A tryptophan on a helix of the target, a Myb/SANT-like domain-containing protein from Salvia, offers its broad ring to both the framework and CDR3 of a 118-residue nanobody. All structures and binding effects here are computed, not measured.

Target sequence: MTIPPQTEFFYKGKWCSACDDALLDCLIMLKAERNVSTTEYPAWFLLNASDWIKNKASVIFSALELKDRIAMLRKRYYTFKAVIRLRGAYWNPETKAVVVPQESWDNILKMNSFAGSYFYQEEPIWARLACVFGFDDVKVEGEKDVVIISDNTVELHEDEIVVNAFVGG

Starting nanobody: EVQLVESGGGLVQPGGSLRLSCTASGMTVSTASVGWYRQAPGNQRELAATILTDGTTEYADSVKGRFTISRDKNTVYLQMNSLKPEDTAVYYCHLFDFGNTEPPKSYWGQGTQVTVSS

Co-folded model of the target and the binder:
Amino acid sequence: MTIPPQTEFFYKGKWCSACDDALLDCLIMLKAERNVSTTEYPAWFLLNASDWIKNKASVIFSALELKDRIAMLRKRYYTFKAVIRLRGAYWNPETKAVVVPQESWDNILKMNSFAGSYFYQEEPIWARLACVFGFDDVKVEGEKDVVIISDNTVELHEDEIVVNAFVGG
Amino acid sequence: EVQLVESGGGLVQPGGSLRLSCTASGMTVSTASVGWYRQAPGNQRELAATILTDGTTEYADSVKGRFTISRDKNTVYLQMNSLKPEDTAVYYCHLFDFGNTEPPKSYWGQGTQVTVSS
């Protein structure tokens, strides 16, 4: 089984990291105003997000293209969340990869082929995706740094055999 | 602190005209995307007219040819002609500030009622 590089999963057509960053600026603003997860985005938001992306990245997207991209960003969030919660998973901040037993990879790739985007490397914009899509991440905070890093409880503690360290923002 | 104040709403007969104004304090509207949105009871807020940052205007199909959006230094206008009962709604001024520093910010007025009735 040959797993393509992450960029082949993430970027098609006009999309690039700069466009994603600009879209995320708008999504973070909307989340701060409403404090509610949504799959429906009002016309005023999509119109202005398109204008903002044009300003920041010189690319024009339709409302439909923006809706499709938001769904893709949501898919990135939840897929990476599932990968770091695999039994035996270790998110290494120095190599920027998630080390998992091969059997766990085989299983998750069978259920969700998009998980292959994380076979070689982490989600590079995890903190921003979690800000937009991570409804429950804030509720678990007893200690601010640990909550942000440890959305996945399997990754919290060295004395639990499975040790995971998030550096990530 | 940016504040938006709408005025110019009211009761008008079908075929009449109204001119809505929205004055921004705390910033100039020339550096932002500005627009008018409307919401009838039981409906979602919908675009009526907008001026994007490059000066391009867009209108809802239902108002094209009847409504004209314009702006000056700190005020956004909506000239509404040939008004119909279907135009009855609360009209909201919207300003989307791109900011020289990040992130962008969205501002809404409190709304002004437009009622078109015999």

Numbering runs sequentially along each chain, not by an antibody scheme. The tryptophan is target W44, and binder Y37, H94, S106 and W108 gather around it. CDR2 meets target L47, D51 and K54, while S33 in CDR1 hydrogen-bonds to target N48. CDR3 also stretches across target M29 and W52 to D25. Each trial makes substitutions in the best nanobody so far, called the working design.

S33Y/F96L: a far worse binder, by prediction. In the working design, S33 hydrogen-bonds to target N48 and F96 rests against target M29 and N48. The variant cannot be placed reliably on the target, so its contacts are unknown. Tyrosine may crowd a space suited to serine, and leucine may cover less surface than the ring. Neither is kept.

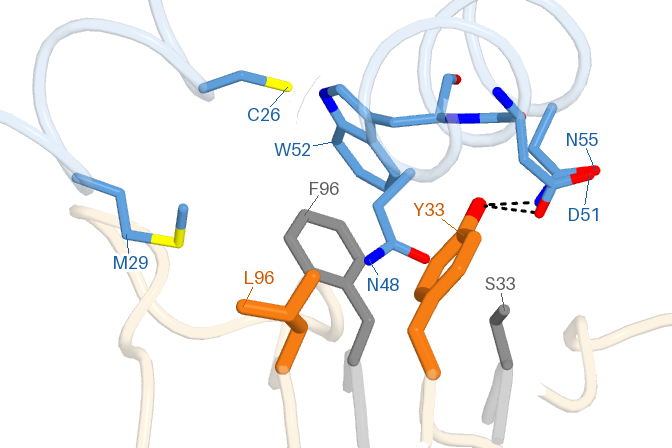
F96L and S33Y near target M29, N48 and W52, with old side chains in gray, new ones in orange and target residues in blue. In every panel, a dashed line is a polar contact in that particular model; the text goes by what most predictions agree on, which may be fewer bonds.

For binding to the target, F98Y/P103M/K105H is predicted to be beneficial. Within CDR3, P103 only grazes target D25, whereas M103 lies against D25 and I28. Y98 retains the packing on target W52 and N55 but gives up D51, and H105, like the lysine, just brushes target M29. Methionine's longer nonpolar reach is a plausible explanation, though it is not tested alone. All three substitutions enter the working design.

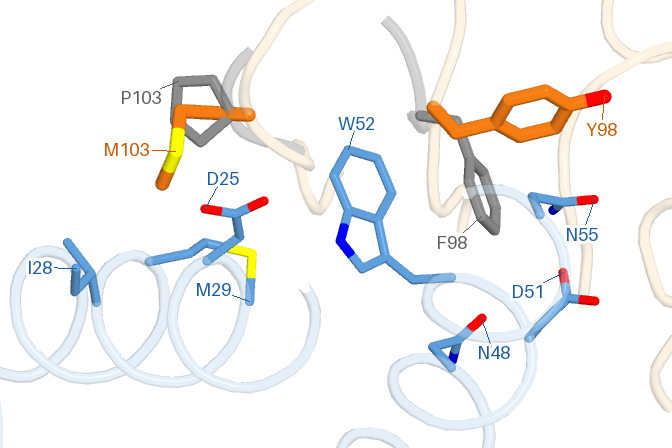
F98Y and P103M with target D25, I28, W52 and N55.

When E102M/M103N is introduced into the working design, predicted binding declines. Binder E102 lightly touches target D25 and W52, and methionine there skims only D25. N103 replaces methionine's packing on target D25 and I28 with glancing contacts to D25 and W52. The shorter, polar amide probably cannot cover the isoleucine, and the working design stays as it is.

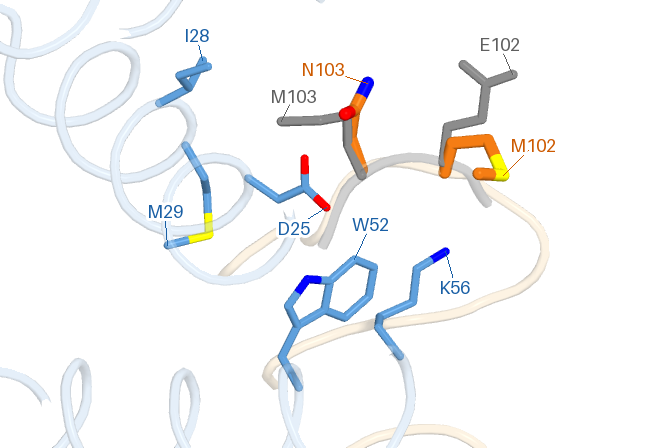
M103N and E102M with target D25, I28 and W52.

M103K/P104T: a much weaker predicted binder. In the working design, M103 covers target D25 and I28, while P104 nestles among target D25, C26, M29 and W52. No dependable arrangement emerges for the variant, which is dropped. Lysine brings a charge to a packing position, and threonine frees a backbone that proline restrains, so either could unsettle CDR3.

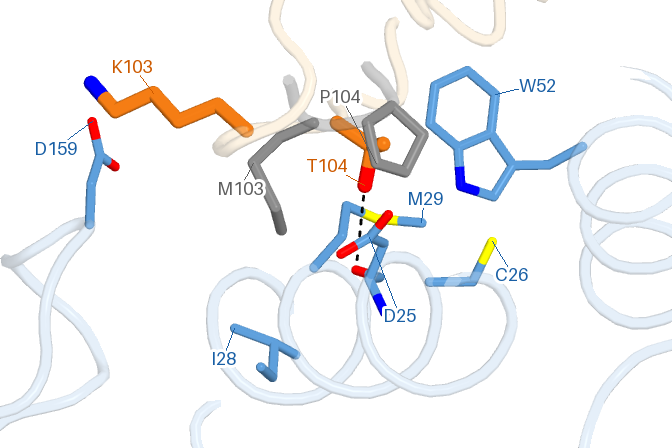
P104T and M103K with target D25, C26, I28, M29 and W52.

For modelled binding, L52I/D54S is strongly detrimental. In CDR2, L52 lies against target L47 and D51, but isoleucine, which branches closer to the backbone, scarcely reaches D51. Binder D54 forms a salt bridge with target K54, whereas serine finds no lasting partner. Lost packing and lost charge pairing may both contribute, and the original residues stay.

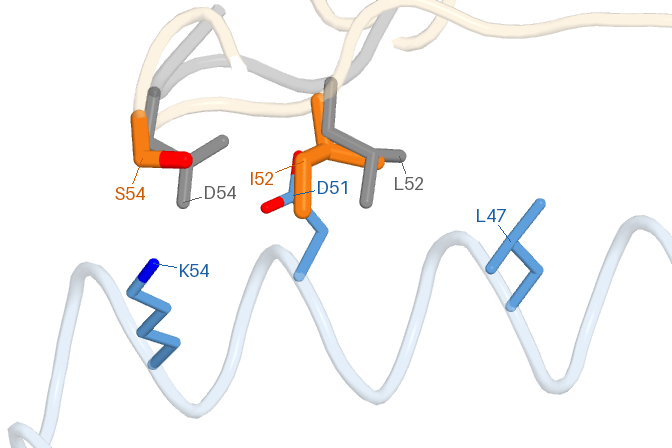
L52I and D54S with target L47, D51 and K54.

When T31G/H94L is introduced, predicted binding improves. Position 31 in CDR1 has no persistent contact with the target as either threonine or glycine. At the base of CDR3, L94 sits against target W44, as histidine did. A fully nonpolar side chain may suit the indole ring better, although an effect of glycine on loop shape cannot be excluded. Both substitutions are carried forward.

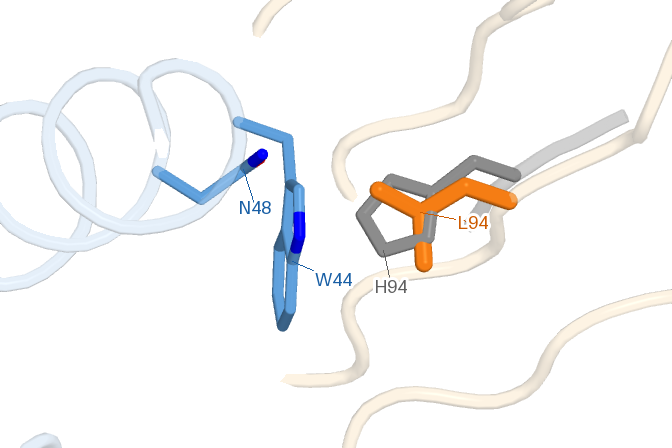
H94L with target W44 and N48.

L94V/F96D: a far poorer binder in the computation, and not retained. Binder L94 contacts target W44, and F96 now spans target M29, W44 and N48. The variant has no trustworthy placement. Valine shortens the reach toward the tryptophan, and aspartate puts a charge in a largely nonpolar spot, where shedding its water would probably be costly.

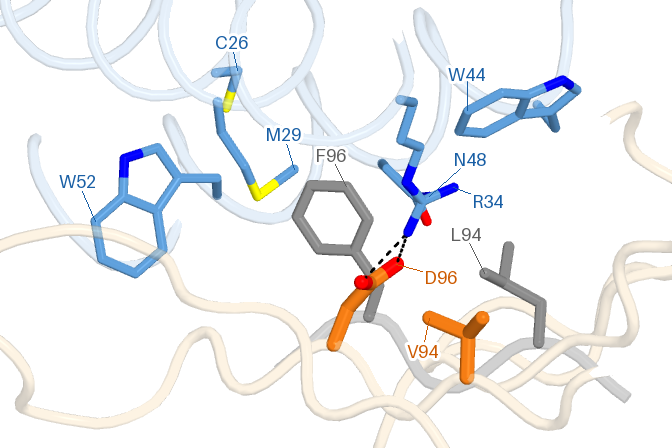
F96D and L94V with target M29, W44, N48 and W52.

For binding to the target, L94N/P104R is predicted to be highly detrimental. It replaces both the leucine against target W44 and the proline against target D25, C26, M29 and W52, and the resulting complex is too uncertain to read. Asparagine is near leucine in size but polar, and arginine may be too long for the proline's niche. The pair is discarded.

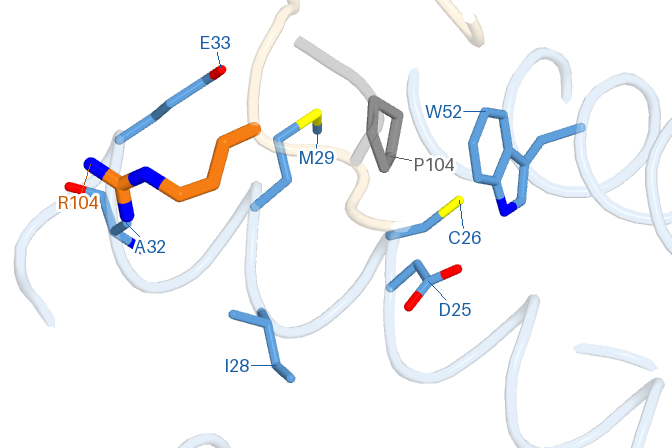
P104R, with the variant laid onto the earlier design's pose, near target D25, C26, M29 and W52.

When Y98D/P104T is introduced, computed binding declines sharply. In the working design, Y98 lies along target D51 and W52, hydrogen-bonding to D51 and to the backbone of W52, and P104 occupies its niche beside target M29. The variant finds no convincing position and is set aside. Aspartate removes the ring and might repel target D51, but P104T also appeared in an earlier large loss and could be enough by itself.

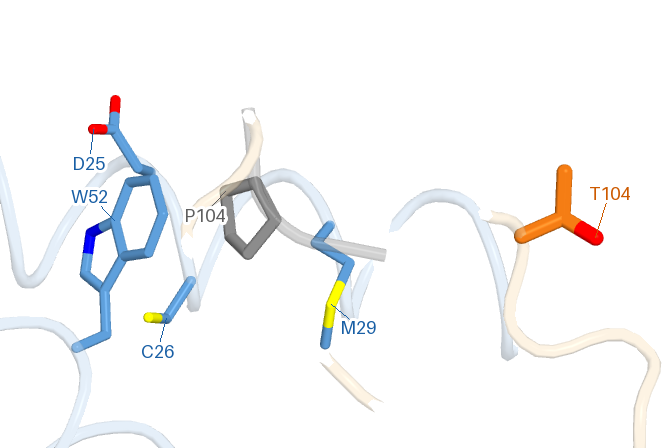
P104T, with the variant laid onto the earlier design's pose, near target D25, C26, M29 and W52.

V34A/D97M: a better predicted binder. Position 34 in CDR1 makes no sustained target contact before or after. In CDR3, D97 likewise has none, and M97 only brushes target W52. Nearby, binder F96 gains packing against target W52, while Y98 loses its contacts with target D51 and its hydrogen bond to the W52 backbone. These contacts do not clearly explain the gain, which may come indirectly from how the loops settle. Both substitutions join the working design.

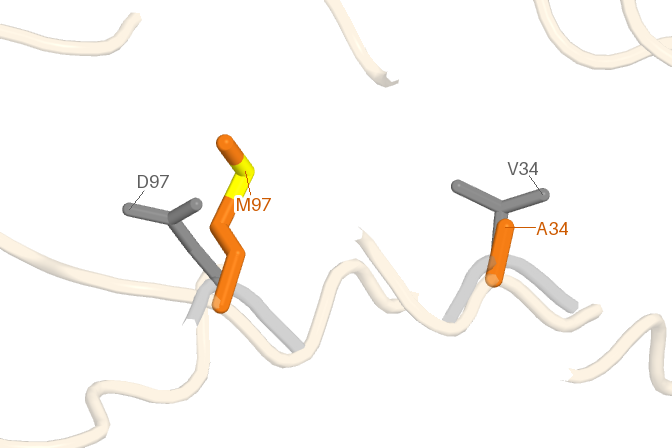
D97M and V34A, with no target residue close enough to be drawn.

For predicted binding, L52G/S106M is severely detrimental. Binder L52 covers target L47 and D51. S106 in CDR3 fits against target M29 and W44 and now hydrogen-bonds to target E33 through both side chain and backbone. The variant's contacts cannot be assigned with confidence, but glycine removes a packing side chain, and methionine trades a hydroxyl for bulk that may not fit. Neither is adopted.

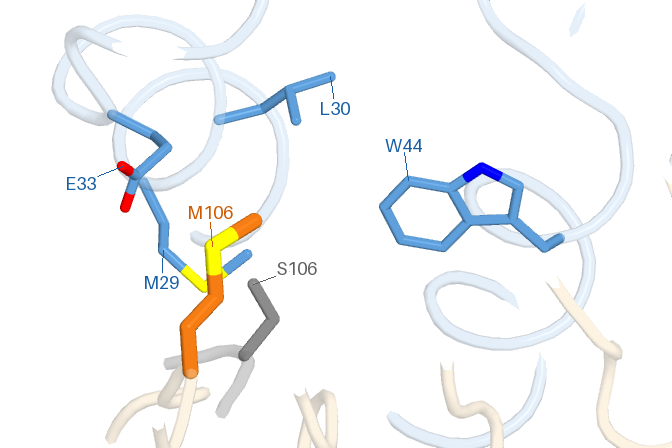
S106M with target M29, L30, E33 and W44.

When S33N/S106D is introduced, modelled binding falls steeply. The serines' hydrogen bonds to target N48 and E33 disappear, and the nanobody docks differently, with N33 against target Y78 and D106 in a salt bridge with target R74. Repulsion between aspartate and target E33 may disfavor the original arrangement. A new salt bridge need not mean a better design, and both serines stay.

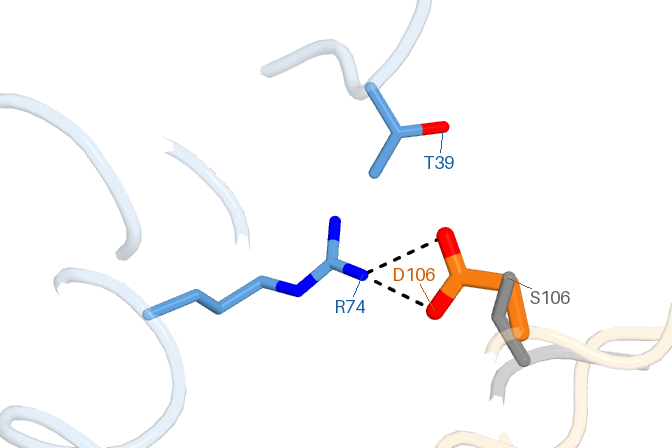
S106D, with the old binder laid onto the new pose, near target T39 and R74.

S33D/Y98F/P104A: a far worse binder, as modelled, and not kept. S33 bonds to target N48, Y98 now lies against target W52 and K56 with a hydrogen bond to K56, and P104 fills its niche. No reliable complex is obtained for the variant. The added charge, the missing tyrosine hydroxyl and the lost proline ring are all possible causes.

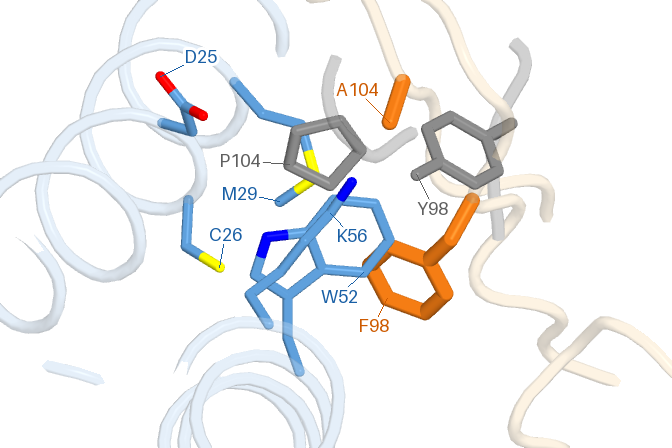
Y98F and P104A, with the variant laid onto the earlier design's pose, near target D25, M29, W52 and K56.

For binding to the target, F96E/E102D is expected to be very detrimental. Binder F96 by now contacts target C26, M29, W44, N48 and W52, whereas E102 merely skims target W52 and K56. Where the variant would sit is unresolved, and it is rejected. Replacing the central ring with a carboxylate seems the likelier cause, in line with the trial containing F96D.

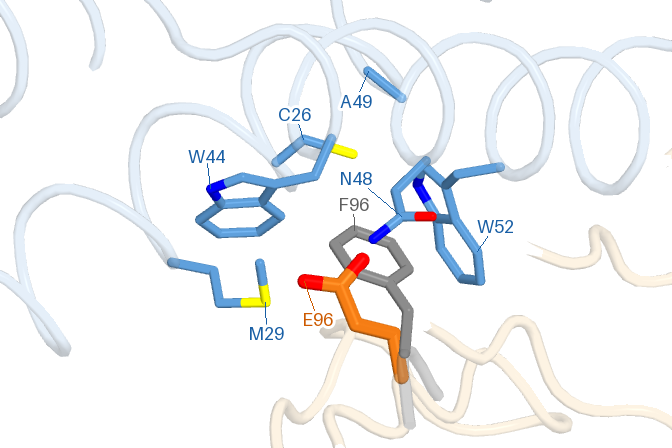
F96E with target C26, M29, W44, N48 and W52.

When S33D/T53S/M103H is introduced, predicted binding drops markedly. In CDR2, T53 rests on target D51, bonds to it through backbone and side chain, and also bonds to target N55. S33 engages target N48, and M103 covers target D25 and I28. The variant yields no credible placement and is not carried forward. Serine keeps threonine's hydroxyl but lacks its methyl, histidine is less pliable than methionine, and S33D again adds a charge, so the cause remains open.

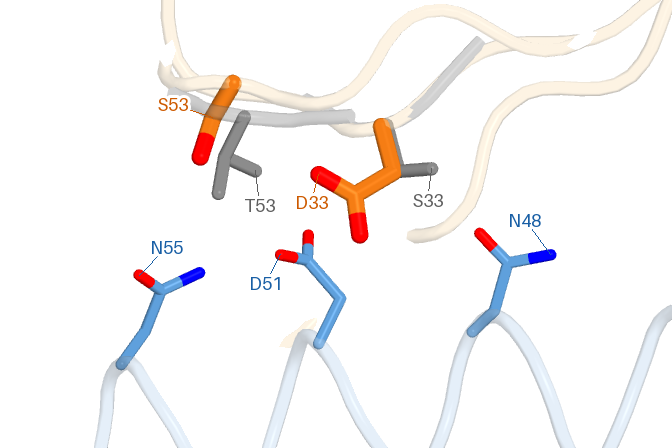
T53S and S33D, with the variant laid onto the earlier design's pose, near target N48, D51 and N55.

The best design overall carries T31G/V34A/H94L/D97M/F98Y/P103M/K105H. It is predicted to bind far better than the starting nanobody, and its interface is modelled with confidence.

Final nanobody: EVQLVESGGGLVQPGGSLRLSCTASGMTVSGASAGWYRQAPGNQRELAATILTDGTTEYADSVKGRFTISRDKNTVYLQMNSLKPEDTAVYYCLLFMYGNTEMPHSYWGQGTQVTVSS

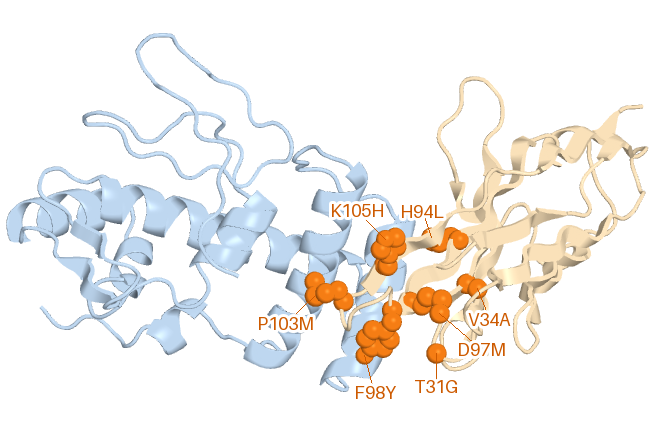
The whole final complex, with the target in pale blue, the binder in pale orange and side chains that differ from the start as orange spheres.

Against this target, the predictions favor a nonpolar center: binder L94, Y37 and W108 around target W44, F96 reaching between target W44 and W52, and P104 against target C26 and M29. Beside these, they favor tyrosine at binder position 98, against target W52 and K56, and a long nonpolar side chain at 103 that reaches target I28.

Around that center, they favor small hydroxyl-bearing residues, with binder S33 bonding to target N48, T53 to target D51 and N55, and S106 to target E33. In CDR2, T50 and L52 cover target L47, and acidic D54 pairs with target K54. Because the substitutions come in groups, each preference is an inference. Taken together, the predictions argue against acids at binder position 96, short or polar residues at 94, polar ones at 103, replacing P104, trimming the CDR2 contacts, and adding bulk or charge at 33 and 106.